The starting design was a minibinder of 73 residues, modelled with its sheet lying against an mRNA decapping enzyme from Chordopoxvirinae, a subfamily of the poxviruses.

Target sequence: MEECSITFETEREKVILTPTPKPTSISGVRVFAICVTTDNVPIVAQRRTSFVFQHIVSTSSKKNTTKVSKHLLQYMYENEVRELACRSSVRKIEWDNNFCELIMIGGKANKSESVNSCLRREIREESDSTVSVKSISDKFFHVSIYDKLIQKCFECYCTLCYINQSLEDITSTRIFNIEVRSLCPLYSYKNNDKFEYLNFIYKSLS

Starting binder sequence: MIERMRREGDHIFIFYTDEDGDEILLIVNVDRMNAREIRELIRWIEENYEDIEDDEDVRDALRYLRRVLRRRQ

Backbone model:
Amino acid sequence: MEECSITFETEREKVILTPTPKPTSISGVRVFAICVTTDNVPIVAQRRTSFVFQHIVSTSSKKNTTKVSKHLLQYMYENEVRELACRSSVRKIEWDNNFCELIMIGGKANKSESVNSCLRREIREESDSTVSVKSISDKFFHVSIYDKLIQKCFECYCTLCYINQSLEDITSTRIFNIEVRSLCPLYSYKNNDKFEYLNFIYKSLS
Amino acid sequence: MIERMRREGDHIFIFYTDEDGDEILLIVNVDRMNAREIRELIRWIEENYEDIEDDEDVRDALRYLRRVLRRRQ
């Protein structure tokens, strides 16, 4: 098992991918997918809130002090940077507005929920029922992520979900989900810090 | 050197440049601080902010910090 592990490391994250059999006992476990359209386009999601901003808000309500360096601003959305600037009466902040918090689609399995049922439910919920799953790959990775900026570990299983929608269907649909801003083609984000491991997952499992 | 600050309730937002030239936004939750930490913060503000008397946001923040300090020793 460990002999097959692949590691990706950036300034923000260390990601370890390990091929694994389809998990059969997953109560409380996180399961995620890259969706694949009828025209074979890998789809990921853009999160509405950056994890860094969420962490800043959470820690600033719980801890004496929270420091936000200019480096962290690279990992936040423009509206989040403006919110912090407004609260500090700062007018001038240099910010790169190309940031996107990419995520796979998924979540935590309910009690007694199968992997397939969890993925179908999460994809339906996060797409506002605009996406339906045609089939689910039997090839999985176990994913271990350490986020160096917020010092948190995440573990999940991931696979591919082949969906009934084309790329055009995906890009022409608005989503109003509370956590997902949009579903987007992976290859539009080749410069994103998460691209390398997401693309590896897609290529390896397809 | 502190460039801006603003209080919102029991939080103080302080924008400053550190000794390495890095721009930092410090978010202070006064509700979570003890008296020593508040005294140290007040001293730091006074040592690193010019023209305190002319800035209402700084005066408001210091007034608040001193009020809280009296309650906590």
């Amino acid at each position: 098992m460990e002999e097959c592990s692949i590691t990706f490391e950036t300034e923000r994250e260390k990601v370890i991918l390990t091929p694994t059999p389809k998990p059969t006992s997953i109560s409380g476990v996180r399961v995620f997918a890259i969706c694949v359209t009828t025209d074979n386009v890998p789809i990921v999601a853009q999160r509405r809130t950056s994890f860094v901003f969420q962490h800043i808000v959470s820690t600033s309500s719980k801890k004496n002090t929270t420091k936000v360096s200019k480096h962290l601003l690279q990992y936040m959305y423009e509206n989040e940077v403006r919110e912090l600037a407004c609260r500090s009466s700062v007018r001038k902040i240099e910010w790169d507005n190309n940031f996107c918090e990419l995520i796979m689609i998924g979540g935590k399995a309910n009690k007694s929920e199968s992997v397939n049922s969890c993925l179908r439910r999460e994809i339906r919920e996060e797409s506002d029922s605009t996406v339906s799953v045609k089939s689910i790959s039997d090839k999985f990775f176990h994913v271990s992520i350490y986020d160096k900026l917020i010092q948190k570990c995440f573990e999940c299983y991931c696979t591919l979900c082949y969906i009934n929608q084309s790329l055009e269907d995906i890009t022409s649909t608005r989503i109003f989900n509370i956590e997902v801003r949009s579903l987007c083609p992976l290859y539009s984000y080749k410069n994103n810090d998460k691209f390398e491991y997401l693309n590896f997952i897609y290529k390896s499992l397809s | 050197m502190i460039e801006r600050m603003r209080r919102e309730g029991d939080h103080i937002f302080i924008f400053y440049t550190d000794e390495d030239g890095d721009e930092i936004l410090l978010i202070v939750n006064v509700d979570r601080m003890n008296a020593r930490e508040i005294r140290e913060l007040i001293r730091w503000i006074e040592e690193n902010y010019e023209d305190i008397e002319d800035d209402e946001d700084v005066r408001d923040a210091l007034r608040y910090l001193r009020r809280v300090l009296r309650r906590r020793q």

The binder's third strand ran alongside the target strand from Thr65 to Ser69, and backbone hydrogen bonds joined the chains. Its first and second strands lay against a neighboring patch, from the target's helical Cys86, Arg87 and Ser88 to Ser89 and Val90 in the following loop. At one end of the sheet, the binder's His11, Asn29, Arg32, Met33 and Glu37 gathered around the target segment from Ser60 to Asn64.

All structures and binding outcomes here were computed, and none was measured in a laboratory. Each round edited the current lead, meaning the best design up to that point, and was compared with it.

## Round 1: Position 6

For arginine 6 to leucine, the predicted change in binding was a large decrease. In the binder's first strand, Arg6 had hydrogen-bonded to the backbone of the target's Cys86 and rested against Arg87. The variant could not be placed reliably on the target, so its contacts were unknown. Leucine is shorter and has no side-chain hydrogen-bond donor, which suggested that this position needed to reach the target backbone with a polar group.

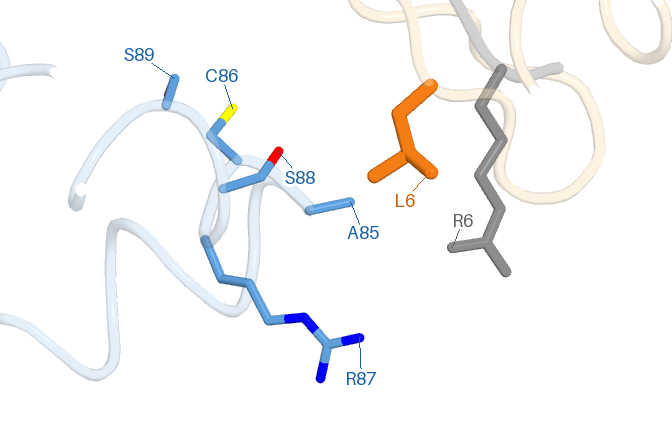
Arginine 6 to leucine beside target residues Ala85 to Ser89, with the old side chain in gray, the new one in orange and the target in blue. Only one of the repeated predictions is pictured each time, with dashes for its possible hydrogen bonds; the description keeps to bonds found in a majority of the models.

## Round 2: Positions 13 and 16

With phenylalanine 13 to leucine and tyrosine 16 to tryptophan, both in the second strand, predicted affinity declined sharply. The binder's Phe13 had lain against the target's Arg87 and Ser88, whereas Tyr16 had only grazed Lys67. No dependable complex emerged. Losing a flat ring beside an arginine was a plausible cause, but the bulkier tryptophan might also have disturbed the binder, and the two effects could not be separated.

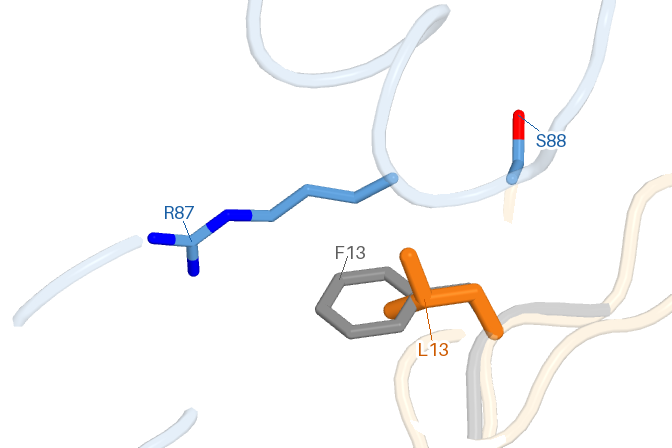
Phenylalanine 13 to leucine near the target's Arg87 and Ser88, with the variant superimposed on the earlier design's pose.

## Round 3: Positions 26 and 37

For the binder carrying leucine 26 to tyrosine and glutamate 37 to glycine, modelled association was strongly disfavored relative to the current lead. Leu26, in the third strand, had packed against the target's Thr65 and Lys67, and Glu37, in the first helix, had hydrogen-bonded to Asn64. The variant's placement was uncertain. Tyrosine might have crowded the paired strands, while glycine removed a polar side chain and tends to loosen helices. Either could have been responsible.

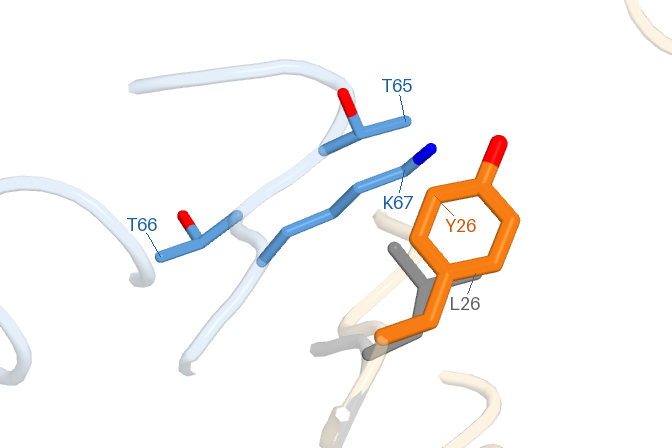
Leucine 26 to tyrosine beside the target's Thr65, Thr66 and Lys67.

## Round 4: Position 3

Glutamate 3 to tyrosine was evaluated and hurt predicted binding badly. The binder's Glu3, in the first strand, had made no consistent contact with the target, yet the variant lost any trustworthy binding position. The contacts did not explain this result, although an indirect effect on the binder's own structure was possible.

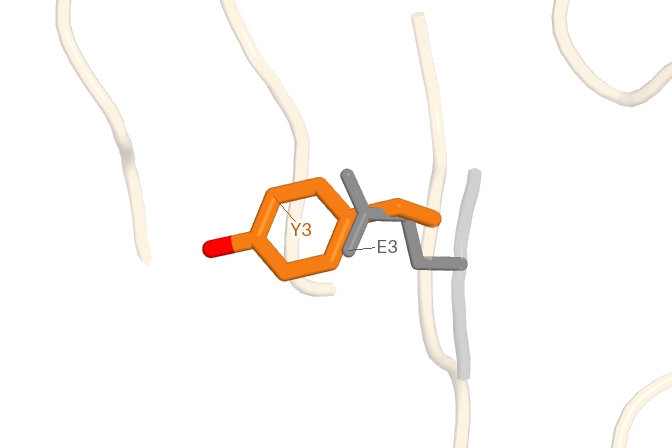
Glutamate 3 to tyrosine, with no target residue near enough to be drawn.

## Round 5: Position 29

The computed effect of asparagine 29 to histidine was a steep drop in binding. From the third strand, Asn29 had hydrogen-bonded to the backbone of the target's Ser60 and Ser61, while also pairing backbone to backbone with Asn64 and packing against it. The histidine variant gave no credible arrangement to inspect. Histidine is polar too, but its larger ring probably could not reproduce the geometry of the small amide, so polarity alone seemed insufficient.

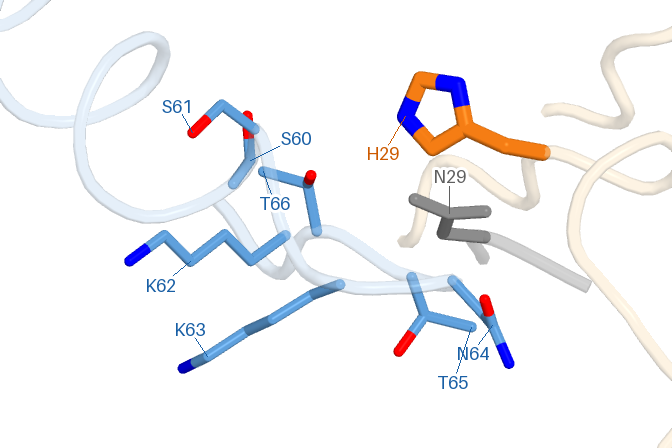
Asparagine 29 to histidine beside the target segment from Ser60 to Thr66.

## Round 6: Position 4

For the arginine 4 to threonine variant, predicted affinity improved. In the first strand, Arg4 had packed against the target's Ser89 and Val90. Thr4 kept the Ser89 contact, gave up Val90 and formed a hydrogen bond to the backbone of Ser88. Threonine suits strands and holds its hydroxyl close to the main chain, which may have favored this short-range bond. The gain came even though the binder's Glu23 lost its backbone bond to the target's Lys70, and Met33 lost contact with Asn64. This variant became the current lead.

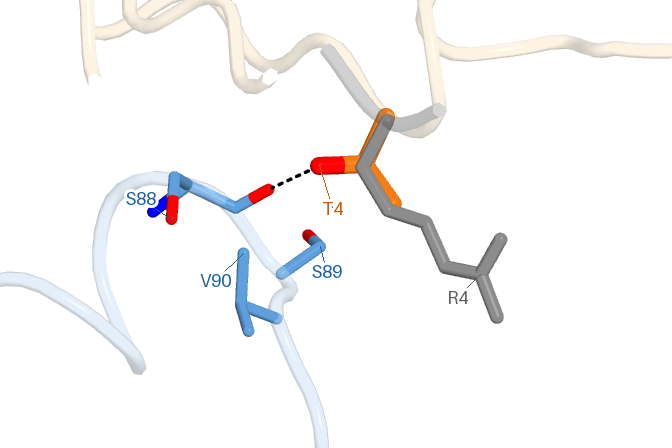
Arginine 4 to threonine next to the target's Ser88, Ser89 and Val90.

## Round 7: Position 37

With glutamate 37 to aspartate, modelled association was about on par with the current lead. The shorter acid still hydrogen-bonded from the first helix to the target's Asn64. Packing against Asn64 shifted, as the binder's Met33 regained it and Asn29 lost it. With the charge and hydrogen bond preserved, the shortening apparently mattered little, and the edit was not kept.

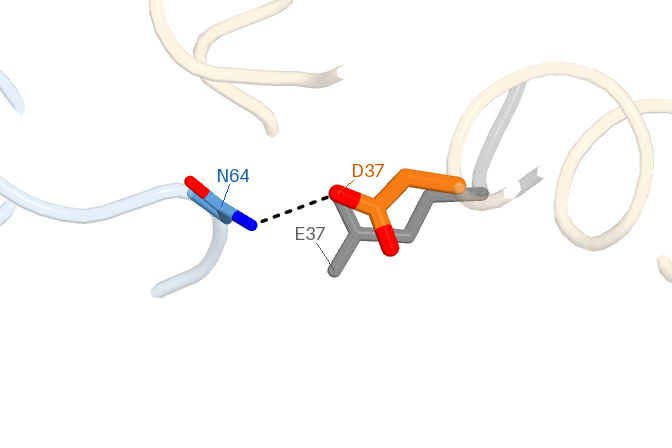
Glutamate 37 to aspartate beside the target's Asn64.

## Round 8: Positions 13 and 15

Phenylalanine 13 to tyrosine and phenylalanine 15 to methionine, evaluated together, neither helped nor hurt predicted binding appreciably. In the second strand, Tyr13 kept the ring's contacts with the target's Arg87 and Ser88 and added a hydrogen bond to Arg87. Met15 covered Val90, as Phe15 had. The pair preserved an aromatic ring and a nonpolar contact, which probably explained the tolerance, although opposing effects might have cancelled. Neither edit was carried forward.

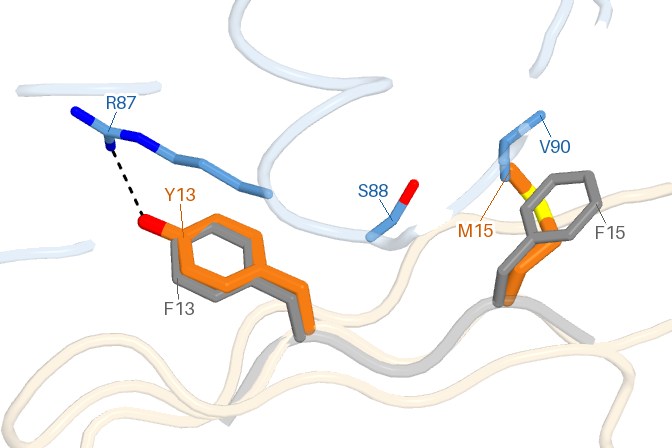
Phenylalanine 13 to tyrosine and phenylalanine 15 to methionine, with the target's Arg87, Ser88 and Val90.

## Round 9: Position 11

For histidine 11 to phenylalanine, the predicted change in binding was essentially none. The binder's His11, in the second strand, had both touched the target's Ser60 and hydrogen-bonded to its backbone. Phe11 retained only the packing. That hydrogen bond therefore seemed dispensable, at least when another ring filled the space. The current lead kept its histidine.

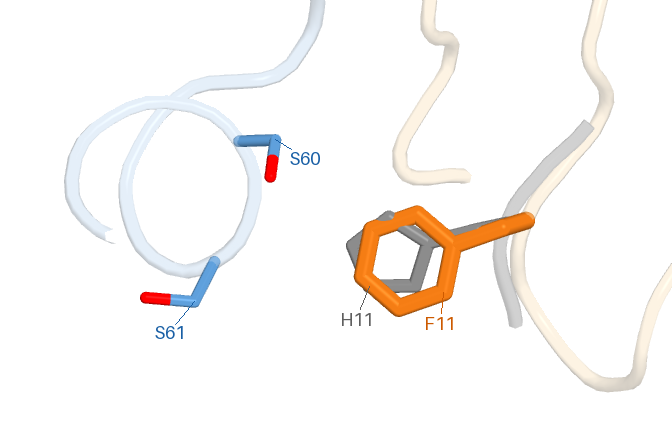
Histidine 11 to phenylalanine near the target's Ser60 and Ser61.

## Round 10: Position 25

For the leucine 25 to arginine variant, predicted affinity fell steeply. In the third strand, Leu25 had paired through its backbone with the target's Val68 and set its side chain against Leu84. The variant had no well-defined place on the target. Arginine could in principle make the same backbone bond, so the likelier problem was a long, charged side chain forced into a nonpolar contact.

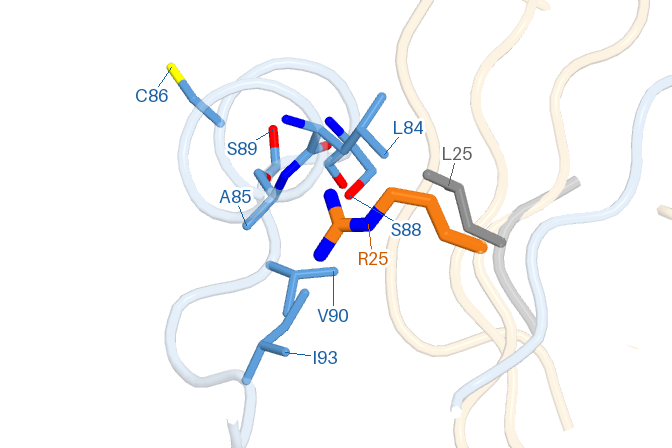
Leucine 25 to arginine, overlaid on the earlier design's pose, with target residues including Leu84, Val90 and Ile93.

## Round 11: Position 13

For the binder carrying phenylalanine 13 to glutamine, modelled association was heavily disfavored relative to the current lead. The ring that had rested on the target's Arg87 and Ser88 was gone, and no reliable complex was found. This time the position was edited alone. Alongside the earlier tyrosine and leucine variants, the result suggested a need for a broad aromatic face, which can lie against arginine in a way that a flexible amide cannot match.

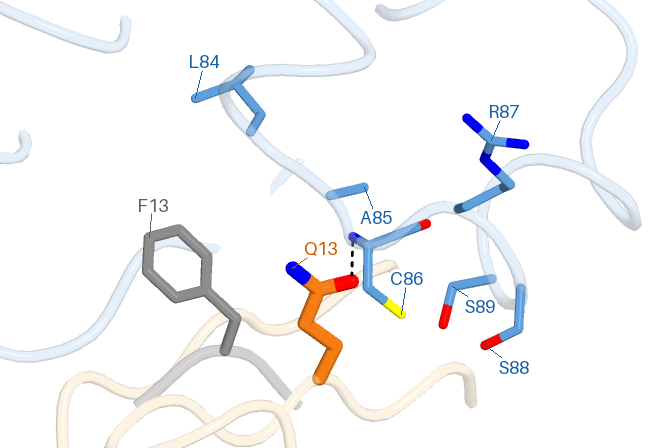
Phenylalanine 13 to glutamine beside target residues Leu84 to Ser89.

## Round 12: Position 23

Evaluation of glutamate 23 to glutamine showed little effect on predicted binding. In the current lead, this third-strand residue only brushed the target's Val68, Ser69 and Lys70, and glutamine did the same. Its negative charge appeared to contribute little in that arrangement, despite the nearby lysine. The edit was set aside.

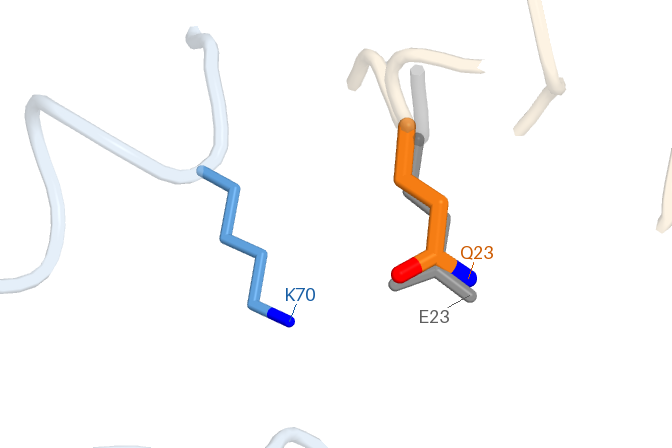
Glutamate 23 to glutamine near the target's Lys70.

## Round 13: Position 37

For glutamate 37 to asparagine, the computed change in binding was an increase. Asn37 kept the hydrogen bond to the target's Asn64, while the binder's Met33 gained packing on that residue and Asn29 lost it. Aspartate had produced the same changes without a benefit, so the contacts did not explain the difference. A neutral amide, able to both donate and accept hydrogen bonds, may have suited Asn64 better than either acid. The edit joined Thr4 in the current lead.

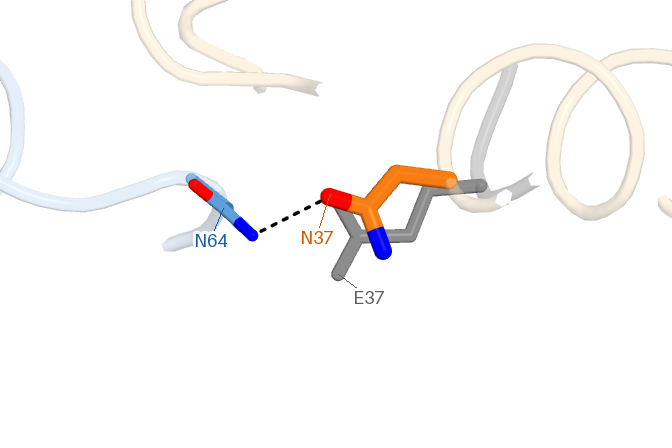
Glutamate 37 to asparagine beside the target's Asn64.

## Round 14: Position 4

With threonine 4 to arginine, which restored the starting residue, predicted affinity declined. Arg4 still touched the target's Ser89, but the hydrogen bond to the Ser88 backbone disappeared. The binder's Arg6 also lost its packing on Arg87, and Leu25 lost its packing on Leu84. Threonine had now been preferred with either glutamate or asparagine at position 37, possibly because it let the sheet settle more closely. Thr4 stayed.

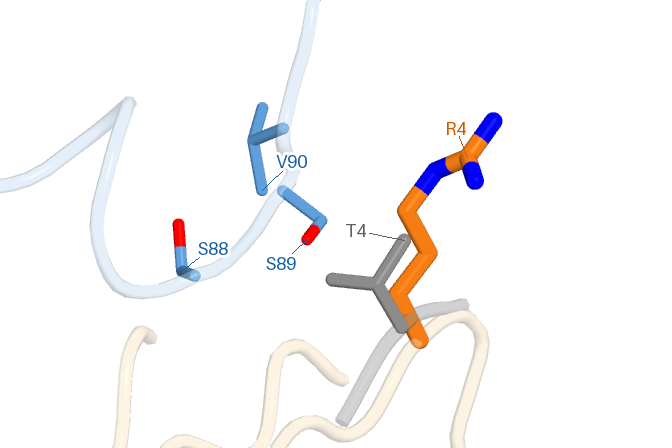
Threonine 4 to arginine next to the target's Ser88, Ser89 and Val90.

## Round 15: Positions 8 and 25

For the binder carrying glutamate 8 to phenylalanine and leucine 25 to isoleucine, modelled association was favored over the current lead. In the first strand, Glu8 had packed against the target's Arg87 and formed a salt bridge with it, whereas Phe8 kept only the packing. Ile25 preserved both the backbone bond to Val68 and the contact with Leu84. Elsewhere, the binder's His11 gained packing on Ser60, and Asn29 on Asn64.

A ring can interact favorably with arginine, and isoleucine is a nonpolar residue well suited to strands. Either might have helped, but neither was tested alone. Both were carried forward.

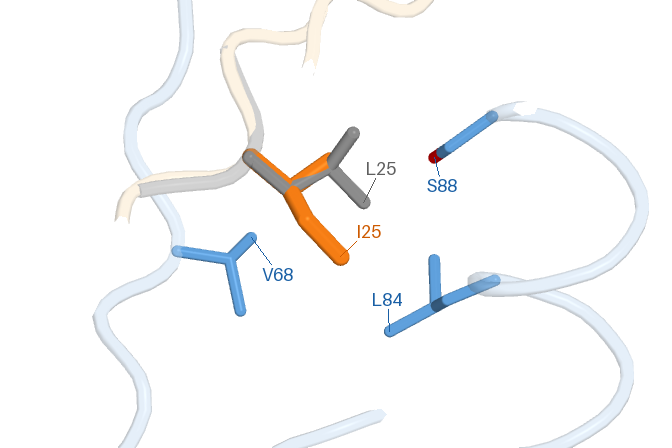
Leucine 25 to isoleucine among the target's Val68, Leu84 and Ser88.

## Round 16: Positions 16 and 26

Tyrosine 16 to glutamine and leucine 26 to arginine were evaluated as a pair and greatly hurt predicted binding. The binder's Tyr16 had been at the fringe of the target's Lys67, while Leu26 had packed against both Thr65 and Lys67. The variant could not be positioned with confidence. Arginine might have been repelled by the lysine, or losing tyrosine might have weakened the binder's fold. Neither edit was kept.

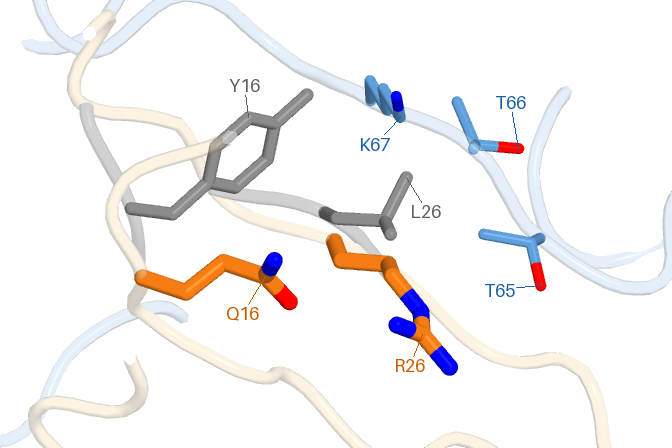
Leucine 26 to arginine and tyrosine 16 to glutamine, with the target's Thr65, Thr66 and Lys67.

## The resulting design

The best design came from round 15 and differed from the start at Thr4, Phe8, Ile25 and Asn37. Its predicted binding was far better than that of the starting design, and its interface was modelled with confidence. In that model, the binder's Glu23 again made a backbone bond to the target's Lys70, along with a salt bridge, and Asp57 in the second helix hydrogen-bonded to Ser89.

Final binder sequence: MIETMRRFGDHIFIFYTDEDGDEIILIVNVDRMNARNIRELIRWIEENYEDIEDDEDVRDALRYLRRVLRRRQ

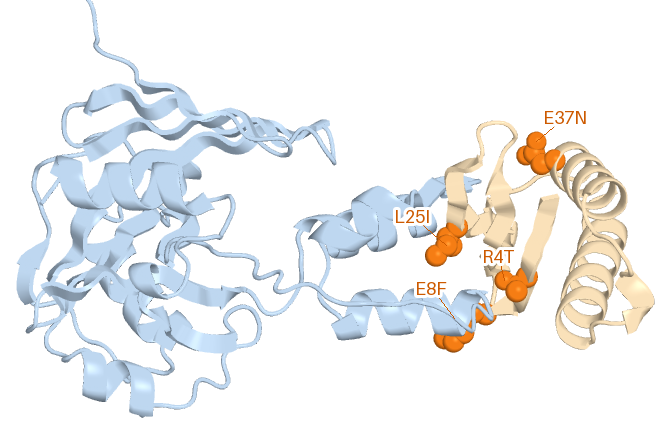
The whole final complex, with the target in pale blue, the binder in pale orange and the side chains that differ from the start as orange spheres.

## What this target wanted

The predictions favored a binder whose third strand paired with the target's backbone and offered leucine or isoleucine at position 25 to Leu84. Around the target's Cys86 to Ser89, they favored threonine at binder position 4, arginine at 6 and an aromatic ring at 13. Phenylalanine at 8 was favored in combination with Ile25, and a nonpolar residue at 15 covered Val90. Along the target's Ser60 to Asn64, they favored the small amide of asparagine at binder positions 29 and 37. Positions 11 and 23 tolerated the similarly sized replacements tried.

The predictions argued against arginine at binder position 25, leucine at 6, glutamine at 13, histidine at 29 and, for reasons that remained unclear, tyrosine at 3. Leu26 and Tyr16 seemed safest left alone, although each had only been changed alongside another residue.